Antibody variants against bacterial ribonuclease Z

The antibody Fv in this study covers a helical face of bacterial ribonuclease Z, together with neighbouring loops and strands near the amino terminus. This surface mixes aromatic and aliphatic side chains with acidic, basic and amide groups.

Target sequence: MKIKNKDNYVILADEYDDINDFVSFLEYQIPVKFKGQNVVLNLLDYKALTLDQLIMFMKVNTKHRATKQSFVIVTNTVNPDEIPVELVVVPTLQEGEDVVEMEEIERDLGF

Starting Fv: VH: QVQLQESGPGLVKPSQTLSLTCSFSGFSGDTSLAEWGWIRQPSGKGLEWLAYIFPKNFKEYNPSLKSRLTISKDTSKNQVSLKITSVTAADTAVYFCARGENSALAYWGQGTLVTVSS VL: DIQMTQSTSSLSASVGDRVTITCRASQRVKNNLAWYQQKPGKAVKLLIYYADKLQSGVPSRFSGSGSGTDYTLTISSLQQEDFATYFCQQHFGYPSTFGQGTKLEIK

Predicted starting complex, target first:
């Protein structure tokens, strides 16, 4: 797993090209290593990511967001109209950063 | 009393597979919940992390070596193993196993020297 | 990869001296930093974890400090048994990486 550390968030990306193993490892690593951190999940290297594969991240998304932290997925291969509302998905890393900053402001204001 | 001990071949020829075993004992609790790592140190040089094995057999490898590395754990034998394929002289080092706790390697073995020579 | 730099490779000091050893990360490691002691013929010993937490059984003369990219190991009053090589490690990113080591020698 590739990890990039930013001031407000961490960017996570797969190195092993096995999405099932990556989802399972994130379910272990996020509550242990990235507790209290905003997460940007970079899936851009998955050039043919499907909706079914994107939905595999629902469990880790729901659990991490319940801790009042951002979980933003970066991919551009899935029709936005098909994405469940529970998943925050953007097509670029810059938009991922912007969403994290906006969600931090909303949390600070009590939304 | 906690103990880790590496076991290896001492001498390996180039292009062969290097196999290392770490035997551990004296740890309380469920050792299947522990993290285990392999580290090496070439003579007079720095430490290089090779691999970790996590609970539920999740694994991370040093990206520069990952095509050649295999880490495994046998909790019934209290052993962690490392294989390195296609060895060269650059793989000559002291090899350590260690147990991870709190984002650190809390317990280390004494190390075993492996020399790759024709 | 996160590079860990110990700018001093060798340090001479006397028993009773206060010694500091520094470690710099090429990016933030969020206090996922450990300090180790290595002596010839002995197992490597963990001294400090999470940047500033003392490992059980380690003498209180050892302390860690720092945050972000800059971290320090301090030995408040050097003892004869403290002459060894000291190195830092980050375990935030993969690969996990070590500093080059600082050899502490008797002056």
């Amino acid at each position: 797993m590739k990890i990039k550390n930013k001031d407000n968030y961490v960017i996570l990306a797969d190195e092993y090209d096995d999405i099932n193993d990556f989802v399972s490892f994130l379910e272990y690593q996020i509550p242990v290593k990235f507790k209290g951190q905003n997460v940007v999940l970079n899936l851009l290297d998955y050039k043919a990511l499907t909706l079914d594969q994107l939905i595999m991240f629902m469990k880790v998304n729901t659990k991490h967001r319940a801790t009042k932290q951002s979980f933003v997925i970066v991919t551009n291969t899935v029709n936005p109209d098909e994405i469940p509302v529970e998943l925050v998905v953007v097509p670029t890393l810059q938009e991922g950063e912007d969403v994290v900053e906006m969600e931090e402001i909303e949390r600070d204001l009590g939304f | 009393q906690v103990q880790l001990q590496e076991s290896g071949p001492g001498l390996v020829k180039p292009s062969q597979t290097l196999s290392l075993t770490c035997s551990f004992s004296g740890f309380s609790g469920d050792t299947s919940l522990a993290e285990w790592g392999w580290i090496r140190q070439p003579s007079g040089k720095g430490l290089e992390w090779l691999a970790y094995i996590f609970p539920k057999n999740f694994k991370e490898y040093n990206p520069s070596l990952k095509s050649r590395l295999t880490i495994s754990k046998d909790t019934s034998k209290n052993q962690v193993s490392l294989k390195i394929t296609s060895v060269t002289a650059a793989d000559t080092a002291v090899y350590f196993c260690a147990r991870g706790e709190n984002s650190a390697l809390a317990y280390w073995g004494q190390g075993t020297l492996v020399t790759v020579s024709s | 990869d996160i590079q860990m730099t110990q700018s001093t490779s060798s340090l001479s000091a006397s028993v009773g001296d206060r010694v500091t050893i520094t470690c710099r990360a090429s990016q933030r490691v969020k206090n996922n930093l450990a300090w180790y002691q290595q002596k010839p013929g002995k197992a490597v010993k963990l001294l400090i974890y999470y940047a500033d937490k003392l490992q059980s059984g380690v003498p209180s003369r050892f302390s860690g400090s720092g945050s972000g990219t800059d971290y320090t190991l301090t030995i408040s009053s050097l003892q004869q048994e403290d002459f060894a090589t000291y190195f830092c490690q980050q375990h935030f990113g993969y690969p996990s990486t070590f500093g080059q080591g600082t050899k502490l020698e008797i002056k």

In the starting complex, heavy-chain CDR-H2 lies against target Phe25 and Tyr28, while light-chain CDR-L1 and CDR-L3 cover target Ile3, Asn5, Lys33, Phe34 and Gln37. Numbering is sequential along each chain and follows no antibody scheme. All structures are modelled, and all effects on binding are computed from them rather than measured. Each design is made from, and compared with, the best so far, called the incumbent.

1. Light-chain Tyr94His is predicted to be deleterious. The tyrosine rests on target Ile3 and hydrogen-bonds to target Gln29 and Lys33. A shorter histidine may be unable to span these partners, but the variant cannot be placed reliably, so its contacts are unknown. The starting design remains the incumbent.

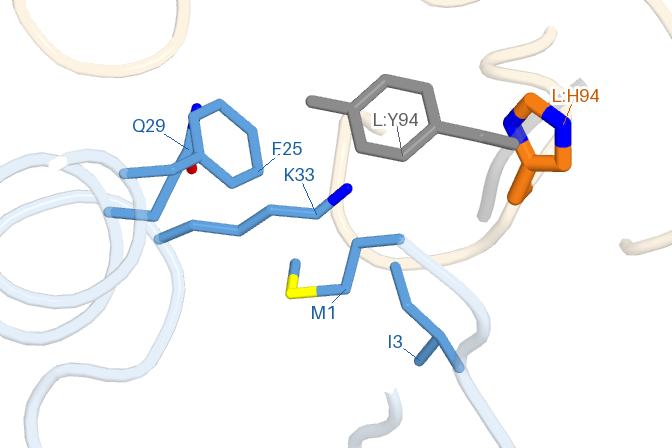
Light-chain Tyr94His, with the old side chain in gray, the new one in orange, and target Met1, Ile3, Phe25, Gln29 and Lys33 in blue. Throughout, dashed lines are the polar contacts of just the one model drawn; a bond that most other predictions lack is treated as absent in the text.

2. Light-chain His91Asn ranks far better and is carried forward. Both residues hydrogen-bond to target Lys33 through their own backbone, so direct contact does not explain the gain. Elsewhere, light-chain Asn32 settles against target Lys33, and heavy-chain Phe58 trades target Ser24 for Tyr16. The smaller side chain may let the surrounding loops seat more comfortably.

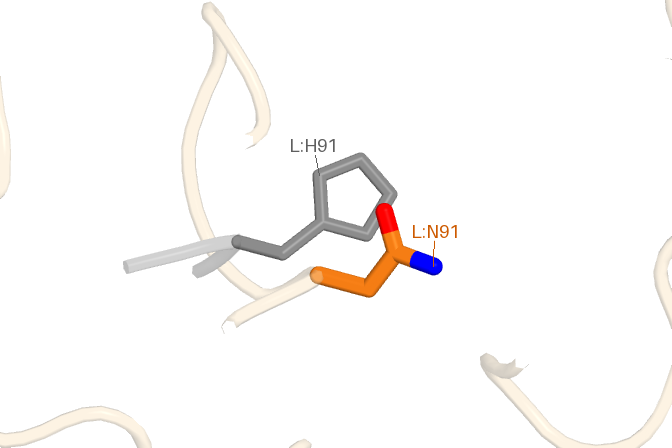
Light-chain His91Asn, with no target residue near enough to be drawn.

3. Light-chain Asn32Asp gives a poorer predicted binder and is set aside. Asparagine lies against target Lys33 and hydrogen-bonds to its backbone, whereas aspartate forms a salt bridge with it. Hydrogen bonds from light-chain Tyr50 to the target Val32 backbone and from light-chain Tyr94 to target Lys33 also disappear. A carboxylate cannot donate a hydrogen bond as an amide does, and the charge pair apparently fails to repay the disrupted network.

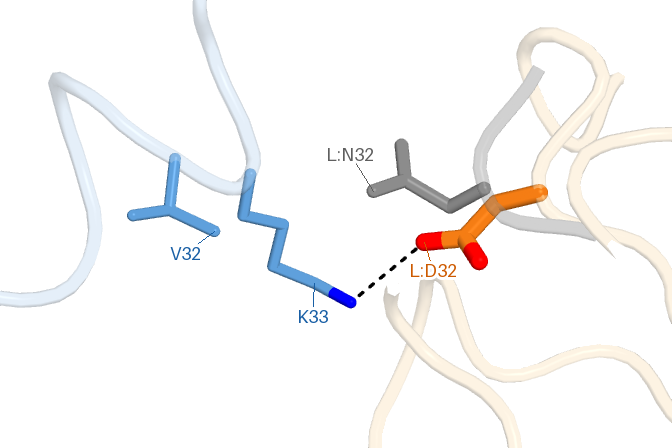
Light-chain Asn32Asp beside target Val32 and Lys33.

4. Heavy-chain Phe58Ile with light-chain Asn32Asp ranks far worse, and neither is kept. Isoleucine still meets target Asp21 and Phe25 but loses the ring's contact with Tyr16, while the aspartate now only grazes target Lys33. Because Asn32Asp alone costs less, the shorter, branched side chain at heavy-chain position 58 probably adds to the penalty.

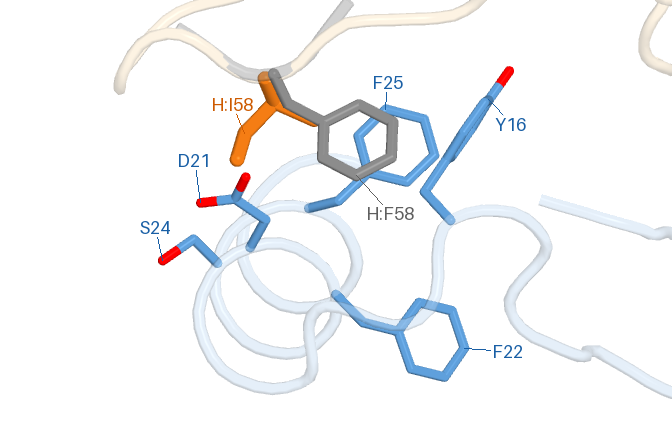
Heavy-chain Phe58Ile among target Tyr16, Asp21, Phe22, Ser24 and Phe25.

5. Heavy-chain Phe58Arg with heavy-chain Ser103Asn is predicted to be beneficial, and this design becomes the incumbent. Arginine preserves the packing against target Tyr16 and Phe25 and adds salt bridges to target Asp14 and Asp21. Its long stem and charged tip suit a site where rings adjoin acids. The asparagine presses against target Val32 and Lys33, where serine scarcely reaches Val32. Either change, or both, could account for the gain.

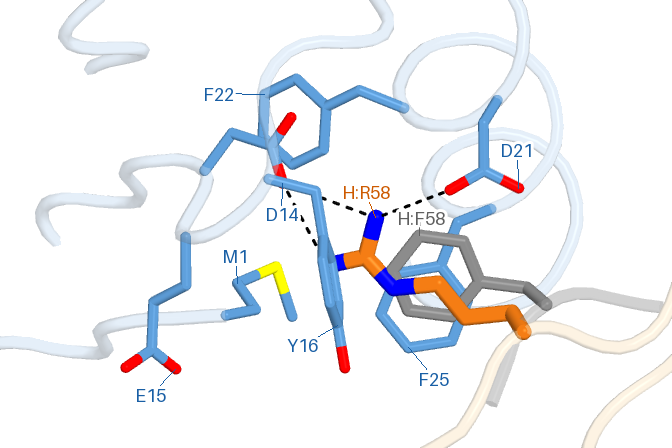
Heavy-chain Phe58Arg with nearby target residues, including Asp14, Tyr16, Asp21 and Phe25.

6. Heavy-chain Lys56His with light-chain Asn32Leu ranks worse, leaving the incumbent in place. Histidine gives up the lysine's hydrogen bond to target Ser24 and makes only glancing contact with target Asp21. Leucine still lies against target Lys33 but has no polar group for its backbone, and light-chain Tyr50 loses its bond to target Val32. Lost hydrogen bonding in either chain is a plausible cause.

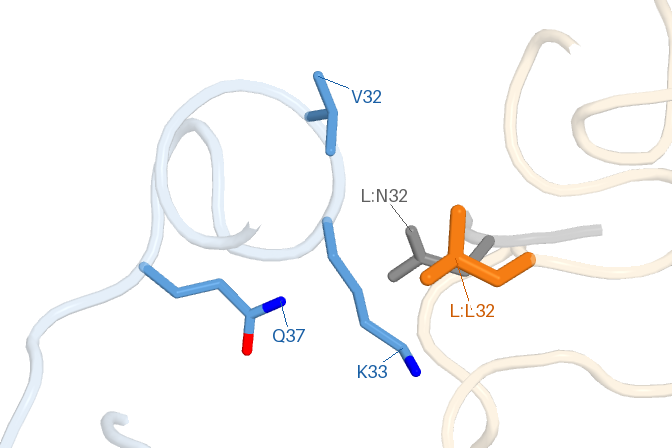
Light-chain Asn32Leu near target Val32, Lys33 and Gln37.

7. Heavy-chain Phe54Tyr with light-chain Lys30Ser is a better predicted binder, and both changes are kept. Tyrosine covers target Phe25 and Tyr28 as phenylalanine does. Serine exchanges the lysine's hydrogen bond to the target Lys6 backbone for one to target Gln37. Meanwhile, light-chain Arg28 gains hydrogen bonds to target Asn5, Gln37 and the Lys6 backbone. A small, neutral neighbour may make room for this arginine, although neither change is tested alone.

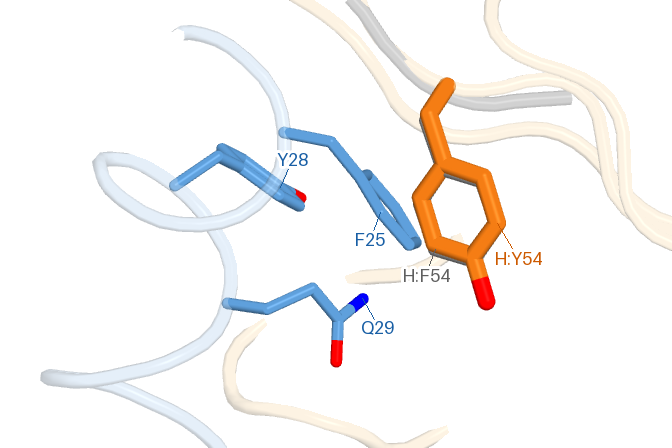
Heavy-chain Phe54Tyr beside target Phe25, Tyr28 and Gln29.

8. Heavy-chain Asn103Ile with light-chain Arg28Tyr is predicted to be deleterious and is not retained. Isoleucine keeps contact with target Val32 and adds Lys33. Tyrosine preserves the packing and backbone-mediated bond to target Asn5, but loses the arginine's side-chain bonds to target Asn5, Gln37 and the backbones of Lys6 and Tyr9. A phenol offers fewer donors than a guanidinium group, which may outweigh the added heavy-chain packing.

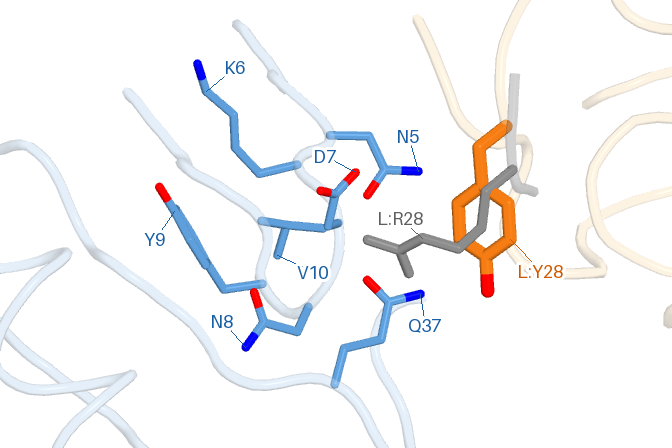
Light-chain Arg28Tyr beside target Asn5 through Val10 and Gln37.

9. Heavy-chain Tyr54Phe with heavy-chain Arg58Tyr ranks worse, so the incumbent stands. The restored phenylalanine has the same partners as before, target Phe25 and Tyr28. The new tyrosine packs against target Tyr16, Asp21 and Phe25 and hydrogen-bonds to the Met1 backbone, but cannot form the arginine's salt bridges. Their loss is the most visible explanation, though the missing hydroxyl at heavy-chain position 54 may contribute.

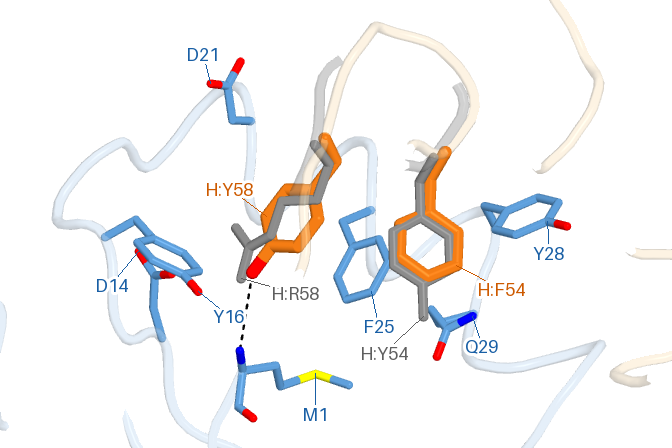
Heavy-chain Arg58Tyr and Tyr54Phe with target residues including Met1, Asp14, Asp21, Phe25 and Tyr28.

10. Heavy-chain Tyr54Trp with light-chain Phe92Met is a poorer predicted binder and is dropped. Tryptophan, despite its size, holds target Phe25 but loses Tyr28. The light-chain phenylalanine nestles among target Ile3, Asn5, Val10 and Phe34, with its backbone bonded to target Lys33, whereas methionine reaches only Phe34 and Gln37. Both replacements are hydrophobic, which suggests that shape matters at one or both sites.

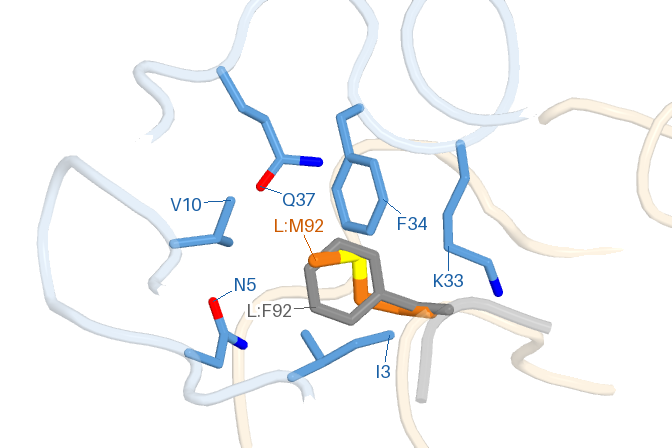
Light-chain Phe92Met among target Ile3, Asn5, Val10, Lys33, Phe34 and Gln37.

11. Heavy-chain Arg58Phe with light-chain Phe92Val is predicted to be strongly deleterious, and the incumbent is unchanged. The heavy-chain change removes the salt bridges to target Asp14 and Asp21 and the contact with Tyr16. In the light chain, the small valine retains only target Phe34. Heavy-chain Lys59 and Glu60 also lose their hydrogen bonds to the target. Thinning separate parts of the interface at once probably explains the size of the drop.

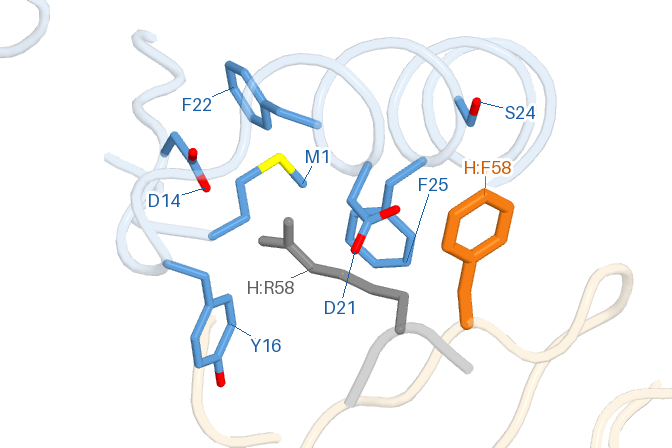
Heavy-chain Arg58Phe with target residues including Asp14, Tyr16, Asp21 and Phe25.

12. Heavy-chain Tyr61Phe is predicted to be neutral. Either ring merely brushes target Tyr16, so the hydroxyl seems to contribute little at this edge of the interface. The incumbent keeps its tyrosine.

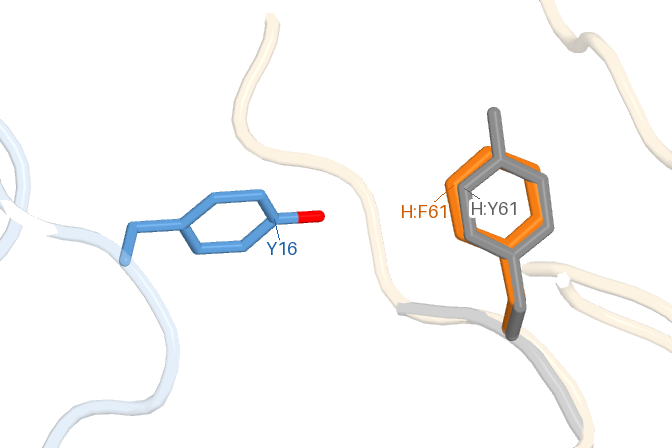
Heavy-chain Tyr61Phe beside target Tyr16.

13. Heavy-chain Glu60Lys with light-chain Phe92His ranks far worse and is discarded. The glutamate sits near the like charge of target Glu15, yet it also hydrogen-bonds to the target Met1 backbone and rests against Met1 and Phe25. Lysine reverses that charge, while histidine brings a smaller, polar ring to the patch around target Ile3 and Phe34. The modelled placement of this variant is too uncertain for contacts to explain the result.

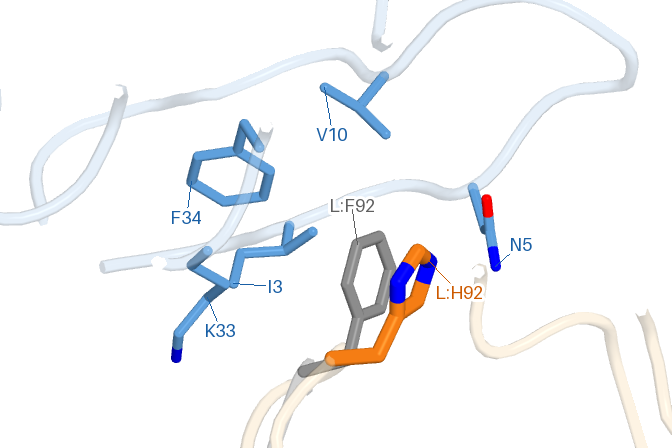
Light-chain Phe92His, laid onto the earlier design's pose, with target Ile3, Asn5, Val10, Lys33 and Phe34.

14. Heavy-chain Arg58Tyr with light-chain Asn32Ser yields a poorer predicted binder, and neither change is adopted. Tyrosine lies against target Tyr16, Asp21 and Phe25, again without salt bridges. Serine hardly reaches target Lys33 and lacks the asparagine's bond to its backbone. Both losses recur in other lower-ranked designs, and either could be responsible here.

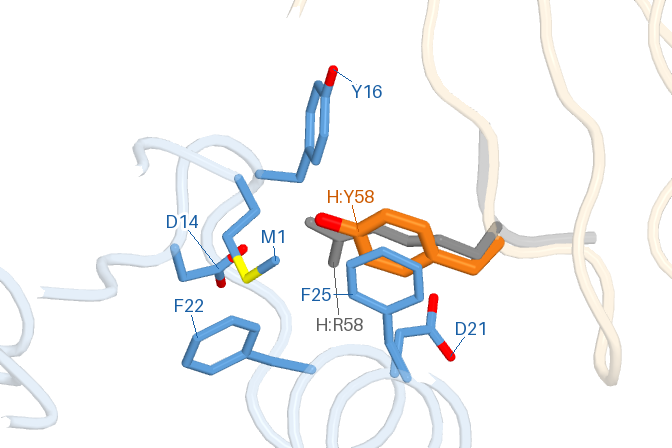
Heavy-chain Arg58Tyr among target Met1, Asp14, Tyr16, Asp21, Phe22 and Phe25.

15. Heavy-chain Glu60Val with light-chain Phe92Gln ranks about level with the incumbent and does not replace it. Valine loses target Met1 and only skims Phe25, but it also removes the negative charge beside target Glu15. Glutamine trades the ring's packing for hydrogen bonds to target Asn5 and Gln37. Relieved repulsion and new polar bonds may offset the lost contacts, though a neutral pair need not consist of neutral changes.

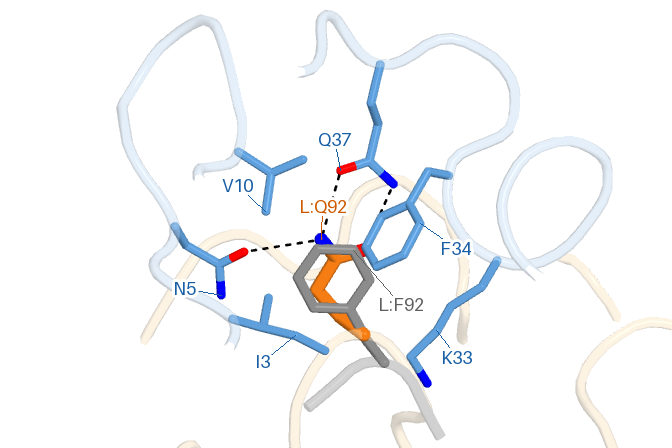
Light-chain Phe92Gln among target Ile3, Asn5, Val10, Lys33, Phe34 and Gln37.

The best design overall is design 7, which carries heavy-chain Phe54Tyr, Phe58Arg and Ser103Asn with light-chain Lys30Ser and His91Asn. It is a far better predicted binder than the starting Fv, and its interface is modelled with confidence.

Final Fv: VH: QVQLQESGPGLVKPSQTLSLTCSFSGFSGDTSLAEWGWIRQPSGKGLEWLAYIYPKNRKEYNPSLKSRLTISKDTSKNQVSLKITSVTAADTAVYFCARGENNALAYWGQGTLVTVSS VL: DIQMTQSTSSLSASVGDRVTITCRASQRVSNNLAWYQQKPGKAVKLLIYYADKLQSGVPSRFSGSGSGTDYTLTISSLQQEDFATYFCQQNFGYPSTFGQGTKLEIK

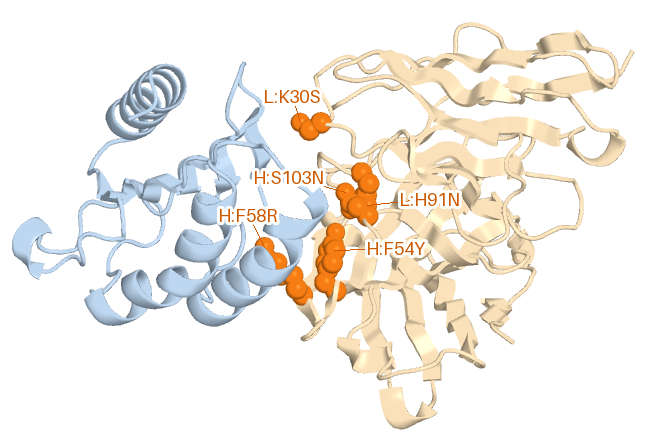
The whole final complex, with the target in pale blue, the binder in pale orange and the side chains that differ from the start as orange spheres.

On the heavy chain, the predictions favor arginine at position 58, where it pairs with target Asp14 and Asp21 while lying against Tyr16 and Phe25. They also favor a ring at position 54 that spans target Phe25 and Tyr28, with tyrosine in the best design, and asparagine at position 103 against target Val32. All of these preferences come from paired changes. Heavy-chain position 61 accepts either tyrosine or phenylalanine.

On the light chain, single changes support asparagine over histidine at position 91, asparagine over aspartate at 32 and tyrosine over histidine at 94, all around target Lys33. Paired changes favor light-chain Arg28 beside the small Ser30, supplying hydrogen bonds around target Asn5 and Gln37. Light-chain Phe92 fills the patch formed by target Ile3, Val10 and Phe34, although glutamine is tolerated there alongside heavy-chain Glu60Val.

The predictions disfavor designs that give up the salt bridges of heavy-chain Arg58, lose the bond from light-chain Asn32 to the target backbone, or place methionine, valine or histidine at light-chain position 92. On this surface, a complementary charge appears most useful when it adds to existing packing and hydrogen bonds instead of replacing them.